Mutational analysis of a minibinder against the C-terminal domain of Trypanosoma cruzi EF-1-gamma

The surface considered here lies on the C-terminal domain of elongation factor 1-gamma (EF-1-gamma) from Trypanosoma cruzi. It is mostly helical, with contributions from loops and a strand. A hydrophobic patch of methionine and phenylalanine adjoins a polar stretch bearing asparagine and glutamine, and much of the remainder is charged, with arginine and lysine outnumbering the acids.

Target sequence: KPNPLDELPPSPFVLDAFKREYSNTDTRTVAAPYFFQHYDAAGYTTFWCRYKYNEDNKMQFMTANLIRGWFQRMEHVRKYAFGVALIIGEERRHDIVALWVFRGRGMPAIVEDVEDTELFDWEEVADVAAQRERITDYLSWEGPTIPRPVLEGRVFK

The binder has 81 residues and two helices, and its starting form cannot be placed reliably on the target.

Starting sequence: GEERRKILLAMILPLNARYDIPDAQEEALIDMEEEIEHNGLADTEEGKAAIAEIEAEKEELRAEQEAINAAVKVLIPLYEQ

A model of the two together, with the target as the first chain:
């Protein structure tokens, strides 16, 4: 079946090009500026994402496995999304937080259909440029806008 | 007590380390699939066959990871006691 996201008008922000910048360049001095220079708010939606049930997180590796399973179930979204998930805090007391960039306006139906989606709170970033420091910190897995130490992260690209 | 926790952790950590192996293998498979797509080969007969093999292997790796997680889930409550 055709994915409605494939029928959207072309965007000047080419997600695959950003993914290559992210993978091959310094995040703070090259990839993050590239994101802000090219981001298309009419063609993409960015979300902050926070896991609802962090009180259940005990062993960090099991929390990491939760994120790995989440990304596996998101695989069909790969062409339409970029994400960063971070585990922040300490070994037996940590949170999952994430930044997601999706093609199109709003949350795609193919993301809403992933069972993990309901386990998180989602907050749209209304003005990406206004959130430059926080987005850059998430992309870099470090920085002052992240309220607790980053234990580890994972990129969806 | 503490001795019991050390024994249970010694069982859990190697199982979780085995989880990392199929995770890394899956990342390599994703990279291979992406290479096929970037080179414009996904619609060729050879590319379709390669993608099908990659997808089948990803399914096997996921099943292995689920089995490992299930084993760890049996041990976690004993460790937490």
């Amino acid at each position: 079946k055709p994915n409605p996201l494939d029928e959207l008008p072309p965007s000047p922000f080419v997600l695959d090009a950003f993914k290559r910048e992210y993978s091959n360049t310094d995040t703070r001095t090259v990839a993050a500026p590239y994101f802000f220079q090219h981001y298309d708010a009419a063609g993409y939606t960015t979300f902050w994402c926070r896991y609802k049930y962090n009180e259940d997180n005990k062993m960090q590796f099991m929390t990491a496995n939760l994120i790995r399973g989440w990304f596996q179930r998101m695989e069909h979204v790969r062409k339409y999304a970029f994400g960063v998930a971070l585990i922040i805090g300490e070994e037996r007391r940590h949170d999952i937080v994430a930044l997601w960039v999706f093609r199109g306006r709003g949350m795609p139906a193919i993301v809403e259909d992933v069972e993990d989606t309901e386990l998180f709170d989602w907050e749209e970033v209304a003005d990406v440029a206004a959130q430059r420091e926080r987005i850059t910190d998430y992309l870099s897995w470090e920085g002052p806008t992240i309220p607790r130490p980053v234990l580890e992260g994972r990129v969806f690209k | 007590g503490e001795e019991r926790r050390k024994i249970l952790l010694a069982m859990i950590l190697p199982l979780n380390a085995r989880y990392d192996i199929p995770d890394a293998q899956e990342e390599a498979l994703i990279d291979m699939e992406e290479e096929i797509e970037h080179n414009g080969l996904a619609d060729t007969e050879e590319g379709k066959a390669a993608i099908a093999e990659i997808e089948a292997e990803k399914e096997e790796l996921r099943a292995e990871q689920e089995a490992i997680n299930a084993a760890v889930k049996v041990l976690i409550p004993l460790y937490e006691q």

All structures here are computed, and every statement about binding is a prediction drawn from a modelled interface, with nothing measured. Each variant is made from, and compared with, the best design so far, called the working design.

(1) Put simply, p.Asp23Tyr is predicted to leave the binder holding the target much as before. An acid in helix 1 becomes an aromatic residue, but neither form settles into a dependable pose, so there are no contacts to interpret. The starting sequence remains the working design.

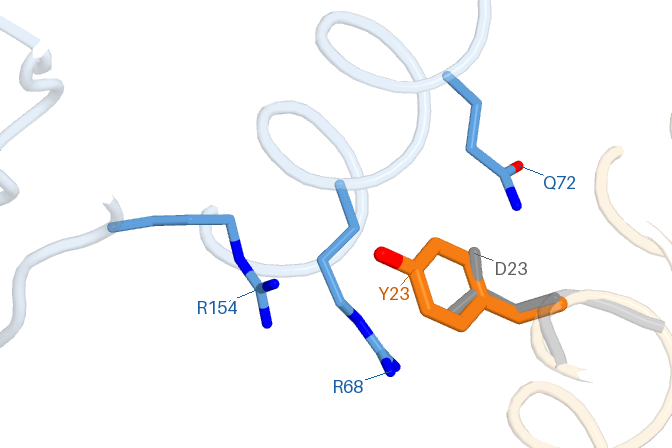
The p.Asp23Tyr site, with the old binder laid onto the new pose, shows the old side chain in gray, the new in orange, and target Arg68, Gln72 and Arg154 in blue. Dashes in these pictures mark polar contacts in a single prediction; the text counts only contacts that most of the models share.

(2) On this prediction, p.Asn16Ser would make binding essentially no different. Shortening this polar side chain in helix 1 leaves the binder's placement uncertain, and the mutation is set aside.

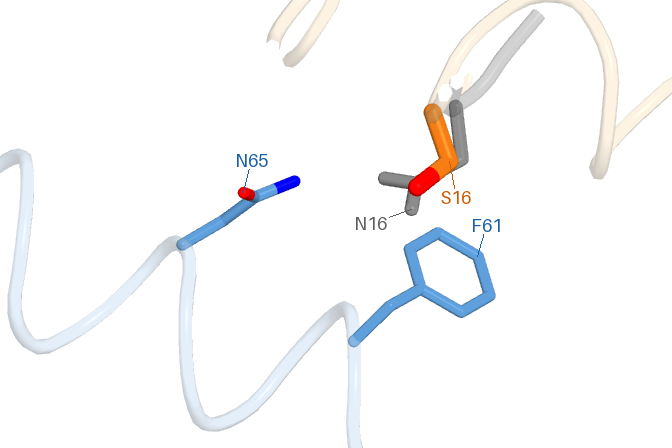
The p.Asn16Ser site is shown with target Phe61 and Asn65.

(3) Setting p.Glu26Ser and p.Arg62Phe against the working design gives a slight predicted advantage to the variant. A credible pose now appears, in which Phe62 of helix 2 rests against target Gln72 and Ser26 of helix 1 grazes the same residue. An aromatic ring offers a flat surface to a glutamine amide, which may help, although the two mutations cannot be separated. Both are carried forward.

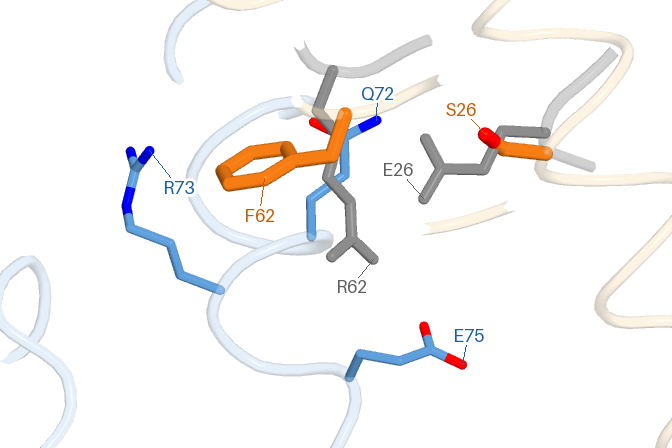
Mutations p.Arg62Phe and p.Glu26Ser appear with target Gln72, Arg73 and Glu75.

(4) With p.Glu34Asp and p.His38Trp, the binder is expected to hold about as tightly as before. In helix 1, Trp38 keeps the histidine's packing on target Arg20 but trades its hydrogen bond to target Asp16 for packing. Binder residue 34 stays marginal, brushing target Arg20 instead of Arg78 and Lys157. The effects may be small or may cancel, and neither mutation is kept.

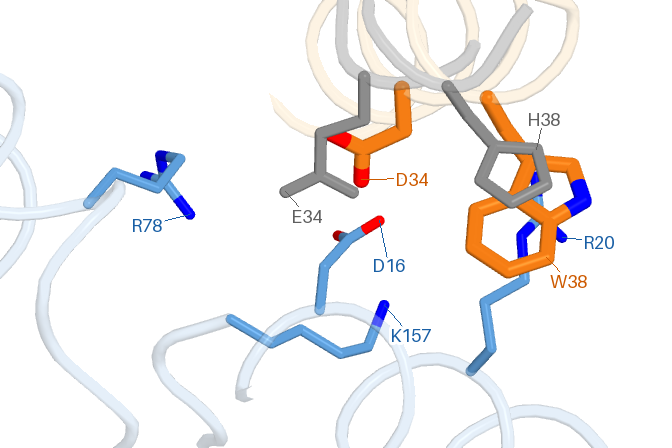
Mutations p.His38Trp and p.Glu34Asp appear with target Asp16, Arg20, Arg78 and Lys157.

(5) As modelled, p.Asn16Gln, p.His38Trp and p.Ile76Val would together make binding far stronger. Binder Gln16 preserves the packing on target Phe61 and the hydrogen bond to target Asn65. Binder Trp38 gives up the histidine's hydrogen bond but spreads over target Asp16, Ala17 and Arg20. In helix 2, Val76 adds target Phe61 to its contacts with Met59 and Met62, perhaps because a smaller side chain seats better in this hydrophobic patch. No single mutation can be credited, and all three enter the working design.

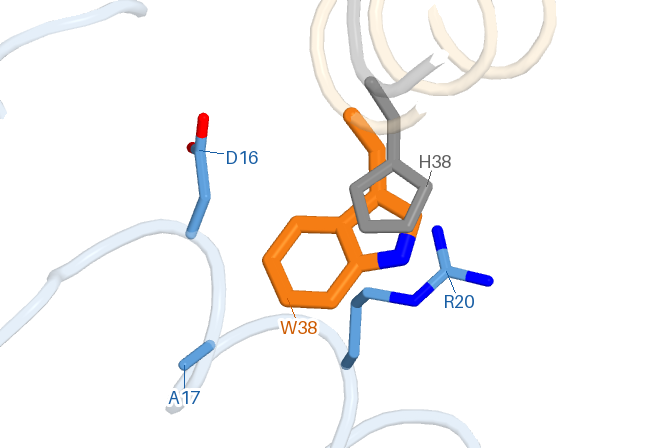
The p.His38Trp site is shown with target Asp16, Ala17 and Arg20.

(6) Between p.Lys73Gln and the working design, predicted binding is a tie. Either side chain in helix 2 only skims target Met62. Salt bridges appear elsewhere, from binder Glu34 and Glu37 to target Lys157 and Lys79 respectively, without evident benefit. The binder keeps Lys73.

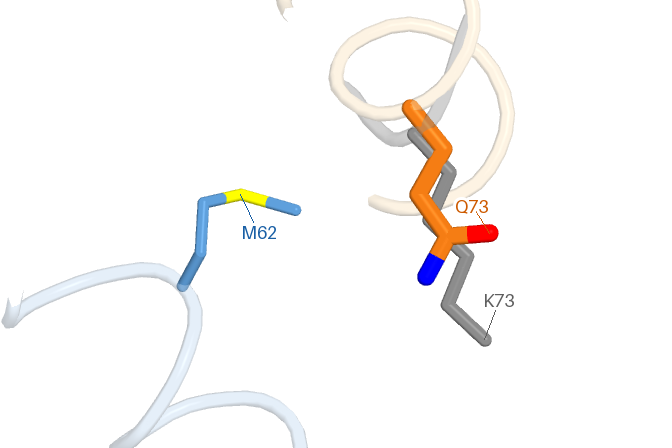
The p.Lys73Gln site is shown with target Met62.

(7) Together, p.Trp38Tyr and p.Val76Ile are predicted to loosen the binder's hold. The smaller ring of Tyr38 retains target Arg20 but leaves Asp16 and Ala17, while binder Ile76 loses target Phe61. Among other rearrangements, the salt bridge from binder Asp31 to target Lys157 disappears. Reduced packing at either mutated site could explain the decline, and Trp38 and Val76 stay.

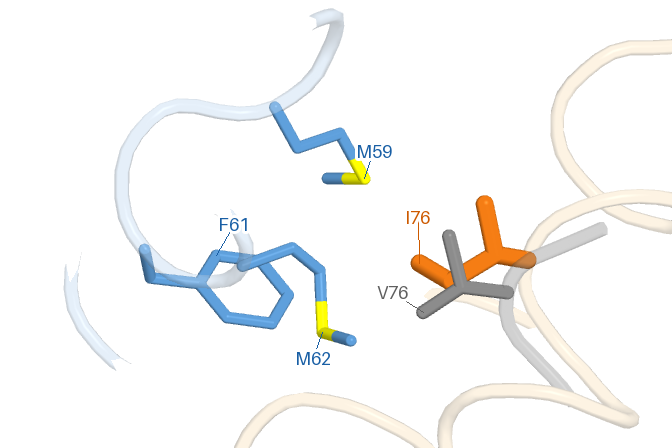
The p.Val76Ile site is shown with target Met59, Phe61 and Met62.

(8) On this prediction, p.Phe62Trp would make binding stronger. The indole lies against target Gln72 and Glu75, as the phenyl ring does, and binder Glu27 gains packing on target Arg154. Because the mutation stands alone, the gain belongs to it, plausibly because the broader ring covers these polar side chains more fully. Trp62 is carried forward.

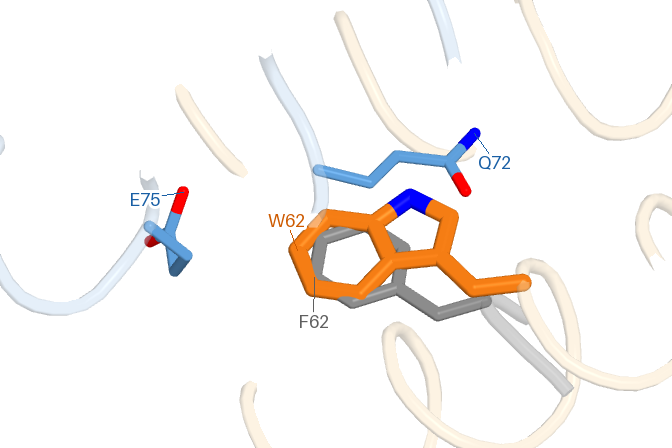
The p.Phe62Trp site is shown with target Gln72 and Glu75.

(9) Comparing p.Met11Gln with the working design gives neither a computed edge. This helix 1 position makes no lasting contact with the target as methionine or glutamine, which fits the neutral result. Met11 is retained.

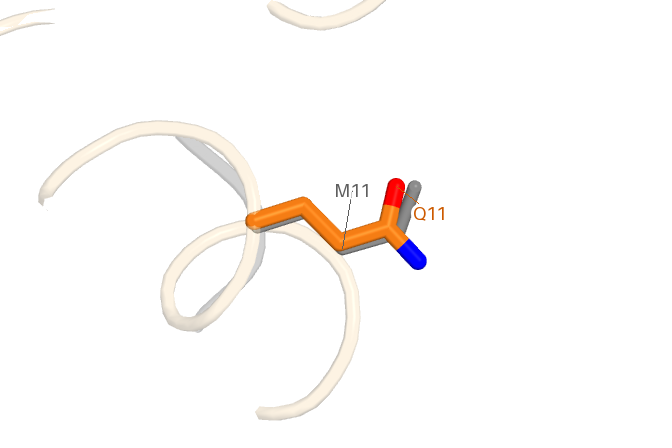
The p.Met11Gln site has no target residue near enough to be drawn.

(10) Combining p.Gln16Ile, p.Trp62Leu, p.Asn69Leu and p.Glu80Tyr is expected to make the binder hold far less tightly. It no longer has a reliable pose. Aliphatic side chains cannot replace the hydrogen bonds from binder Gln16 and Asn69 to target Asn65, and tyrosine cannot reproduce the salt bridge from binder Glu80 to target Arg92. The large ring against target Gln72 and Glu75 is also gone. Any of these losses may contribute, and the variant is discarded.

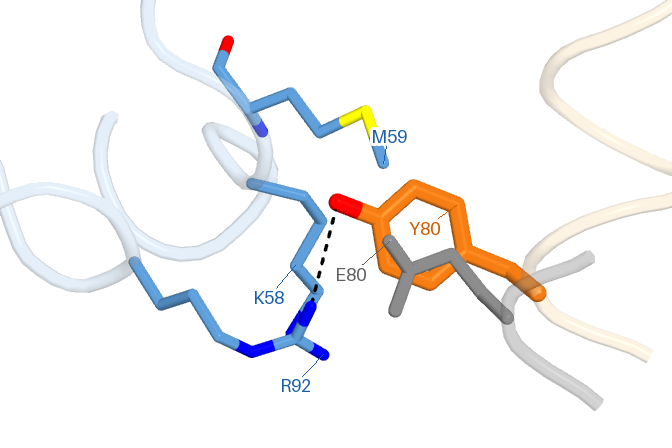
The p.Glu80Tyr site is shown with target Lys58, Met59 and Arg92.

(11) As computed, p.Gln16Asp, p.Ile30Asp, p.Trp38Ser and p.Val76Ile would make binding far weaker. The pose shifts, and binder Asp16 pairs with target Arg68 in place of the glutamine's contacts with Phe61 and Asn65. Binder Asp30 only brushes target Arg78, where isoleucine packs, and binder Ser38 loses steady contact altogether. Binder Ile76 now meets target Phe61, Met62 and Asn65 but leaves Met59. The new salt bridge apparently cannot offset the lost packing, and nothing is kept.

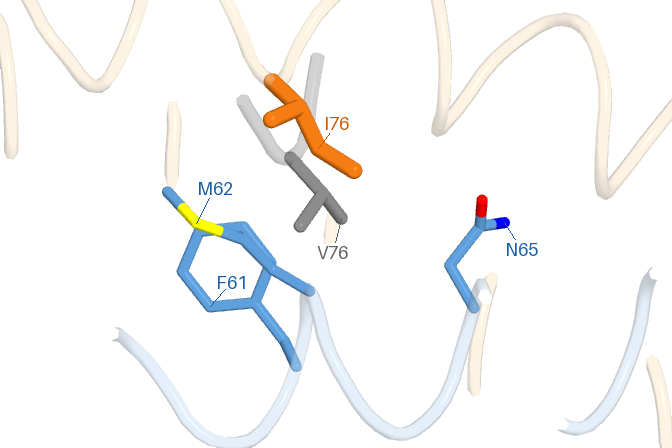
The p.Val76Ile site, with the old binder laid onto the new pose, is shown with target Phe61, Met62 and Asn65.

(12) When p.Glu35Tyr, p.Trp38Tyr, p.Trp62Ala and p.Tyr79Leu are tested jointly, a large predicted advantage goes to the working design. Binder residue 35 loses its salt bridge to target Arg20, although Leu79 still meets target Met59. Binder Tyr38 keeps only target Arg20, and binder Ala62 only target Gln72. Removing both tryptophans is a likely cause, consistent with variants 7 and 8, though it is not isolated here. The working design is unchanged.

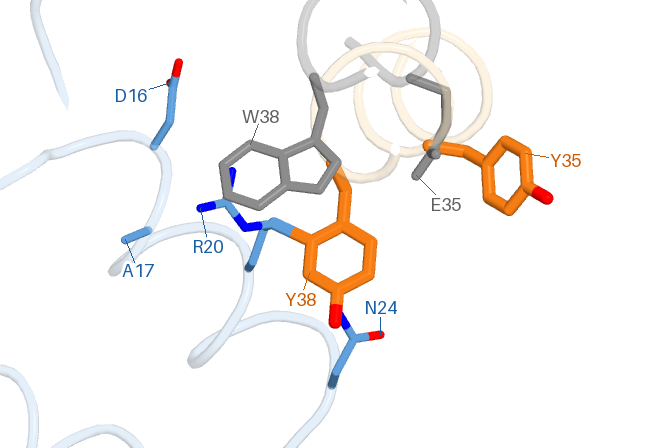
Mutations p.Trp38Tyr and p.Glu35Tyr appear with target Asp16, Ala17, Arg20 and Asn24.

(13) Put simply, p.Glu34Gln tightens predicted binding. Whereas the glutamate only grazes target Arg20 and Arg78, the glutamine forms a hydrogen bond to the backbone of target Lys157. Binder Trp38 also gains a hydrogen bond to target Asp16 and exchanges target Ala17 for Lys19, while binder Glu35 loses its bridge to target Arg20. A neutral amide, able to donate as well as accept hydrogen bonds, seems to suit this site better than an acid. Gln34 is adopted.

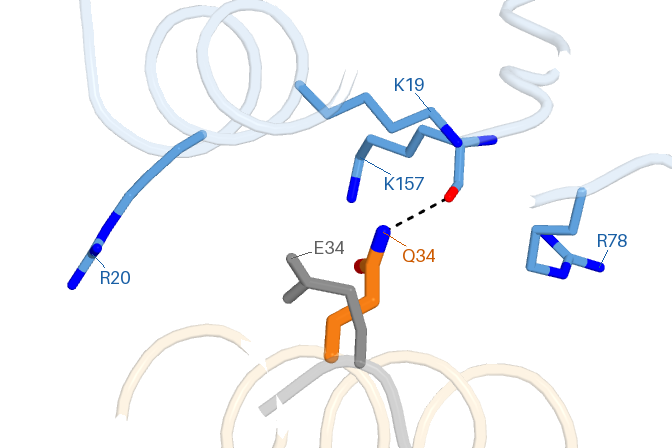
The p.Glu34Gln site is shown with target Lys19, Arg20, Arg78 and Lys157.

(14) On this prediction, p.Ile30Glu would leave binding about the same. Packing on target Arg78 becomes a salt bridge, but the new carboxylate also lies near target Glu75, and binder Asp31 loses its bridge to target Lys157. Attraction and repulsion may roughly balance. The binder keeps Ile30.

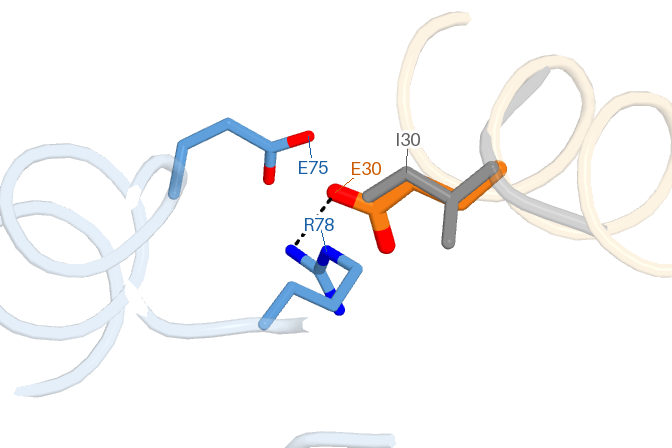
The p.Ile30Glu site is shown with target Glu75 and Arg78.

(15) Against the working design, p.Val72Ile holds a slight modelled advantage. Both side chains lie against target Met62 from helix 2, so the added carbon presumably fills out an existing hydrophobic contact. Ile72 is carried forward.

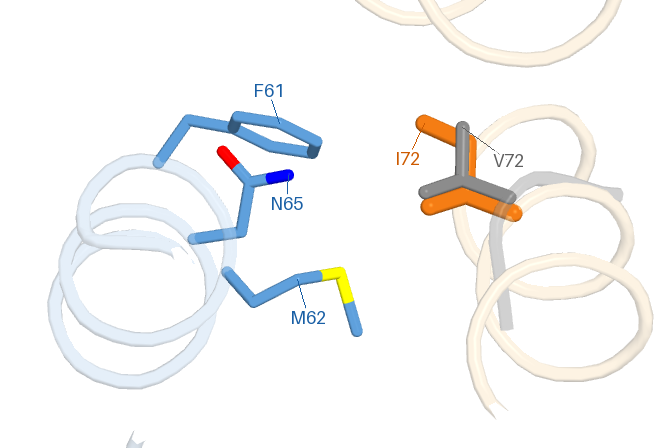
The p.Val72Ile site is shown with target Phe61, Met62 and Asn65.

(16) With p.Gln34Asn, p.Lys73Met and p.Glu80Tyr, the binder is predicted to hold much as before. Its Asn34 preserves the bond to the backbone of target Lys157, and its Met73 settles against target Met62. Binder Tyr80 keeps target Lys58 and gains Met59, but forfeits the bridge to Arg92. Meanwhile, binder Ile72 and Val76 lose target Met62 and Met59 respectively, suggesting that new packing merely displaces old. None of the mutations is retained.

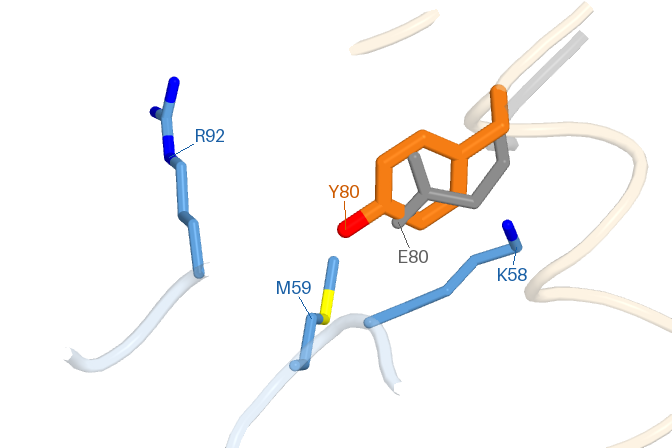
The p.Glu80Tyr site appears alongside target Lys58, Met59 and Arg92.

(17) As modelled, p.Ile7Arg, p.Pro22Lys, p.Met32Glu and p.Pro77Ala would make binding stronger. None of these positions touches the target steadily, so their contacts do not explain the gain. Replacing prolines may stabilise the helices, and charged residues may suit exposed sites better than hydrophobic ones. Elsewhere, binder Lys58 is no longer close to the like charge of target Arg78, though binder Asp31 loses its bridge to target Lys157. All four mutations are kept.

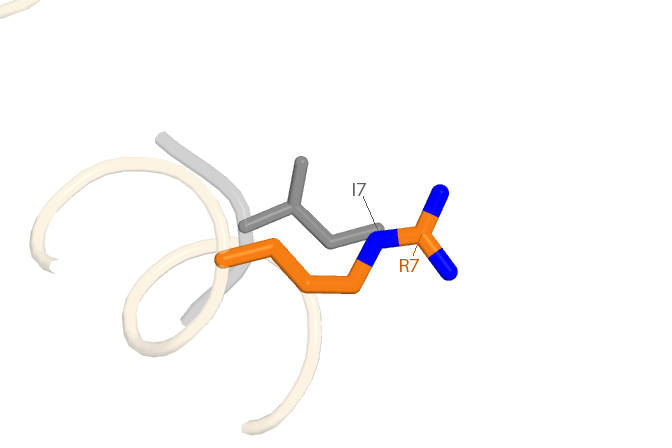
The p.Ile7Arg site has no target residue near enough to be drawn.

(18) Setting p.Asp23Tyr and p.Glu27Tyr against the working design leaves the variant far behind in predicted binding. Binder Asp23 forms salt bridges with target Arg68 and Arg154, and binder Glu27 with Arg154. In their place, Tyr23 packs against both arginines and hydrogen bonds to Arg154, while Tyr27 only skims target Phe71 and Arg78. Lost charge pairing is the likely cost; p.Asp23Tyr may be neutral in variant 1 because there is no settled interface to disrupt. Both acids stay.

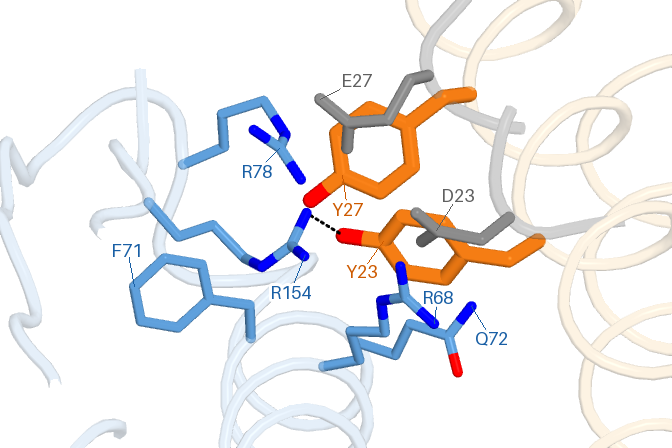
Mutations p.Asp23Tyr and p.Glu27Tyr appear with target Arg68, Phe71, Gln72, Arg78 and Arg154.

The best design overall is variant 17, which has a confidently modelled interface and is predicted to bind far better than the starting design.

Final sequence: GEERRKRLLAMILPLQARYDIKDAQSEALIDEEQEIEWNGLADTEEGKAAIAEIEAEKEELWAEQEAINAAIKVLVALYEQ

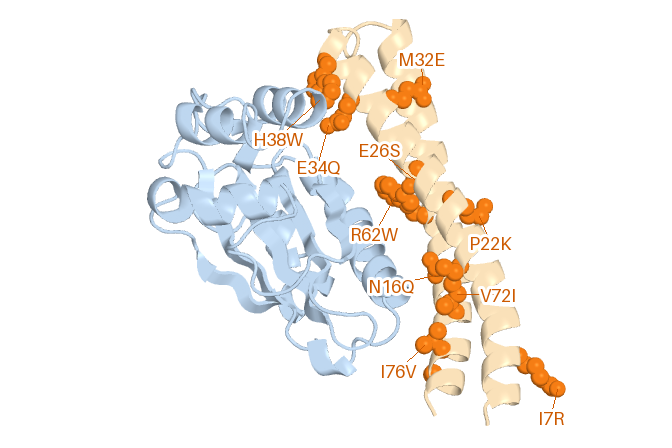
The final complex shows the target in pale blue and the binder in pale orange, with side chains that differ from the start as orange spheres.

The predictions favor a binder that matches each region of this surface. Over target Met59, Phe61 and Met62, they favor closely fitted hydrophobic side chains, supplied by binder Ile12, Ile72, Val76 and Tyr79. Beside this patch, the amides of binder Gln16 and Asn69 hydrogen bond to target Asn65. Broad rings are preferred at binder position 62, against target Gln72 and Glu75, and probably at position 38, against target Asp16, Lys19, Arg20 and Ser23. A neutral amide at binder position 34 suits the backbone of target Lys157. Acids at binder positions 20, 23 and 27 complement target Arg68 and Arg154, while the bridge from binder Glu80 to target Arg92 appears replaceable.

Only the gains from binder Trp62, Gln34 and, slightly, Ile72 rest on single mutations; the other preferences are inferred from combined changes or final contacts. With that reservation, the predictions argue against shrinking the tryptophans, stripping the amides that face target Asn65, or exchanging the acids near target Arg154 for aromatic rings.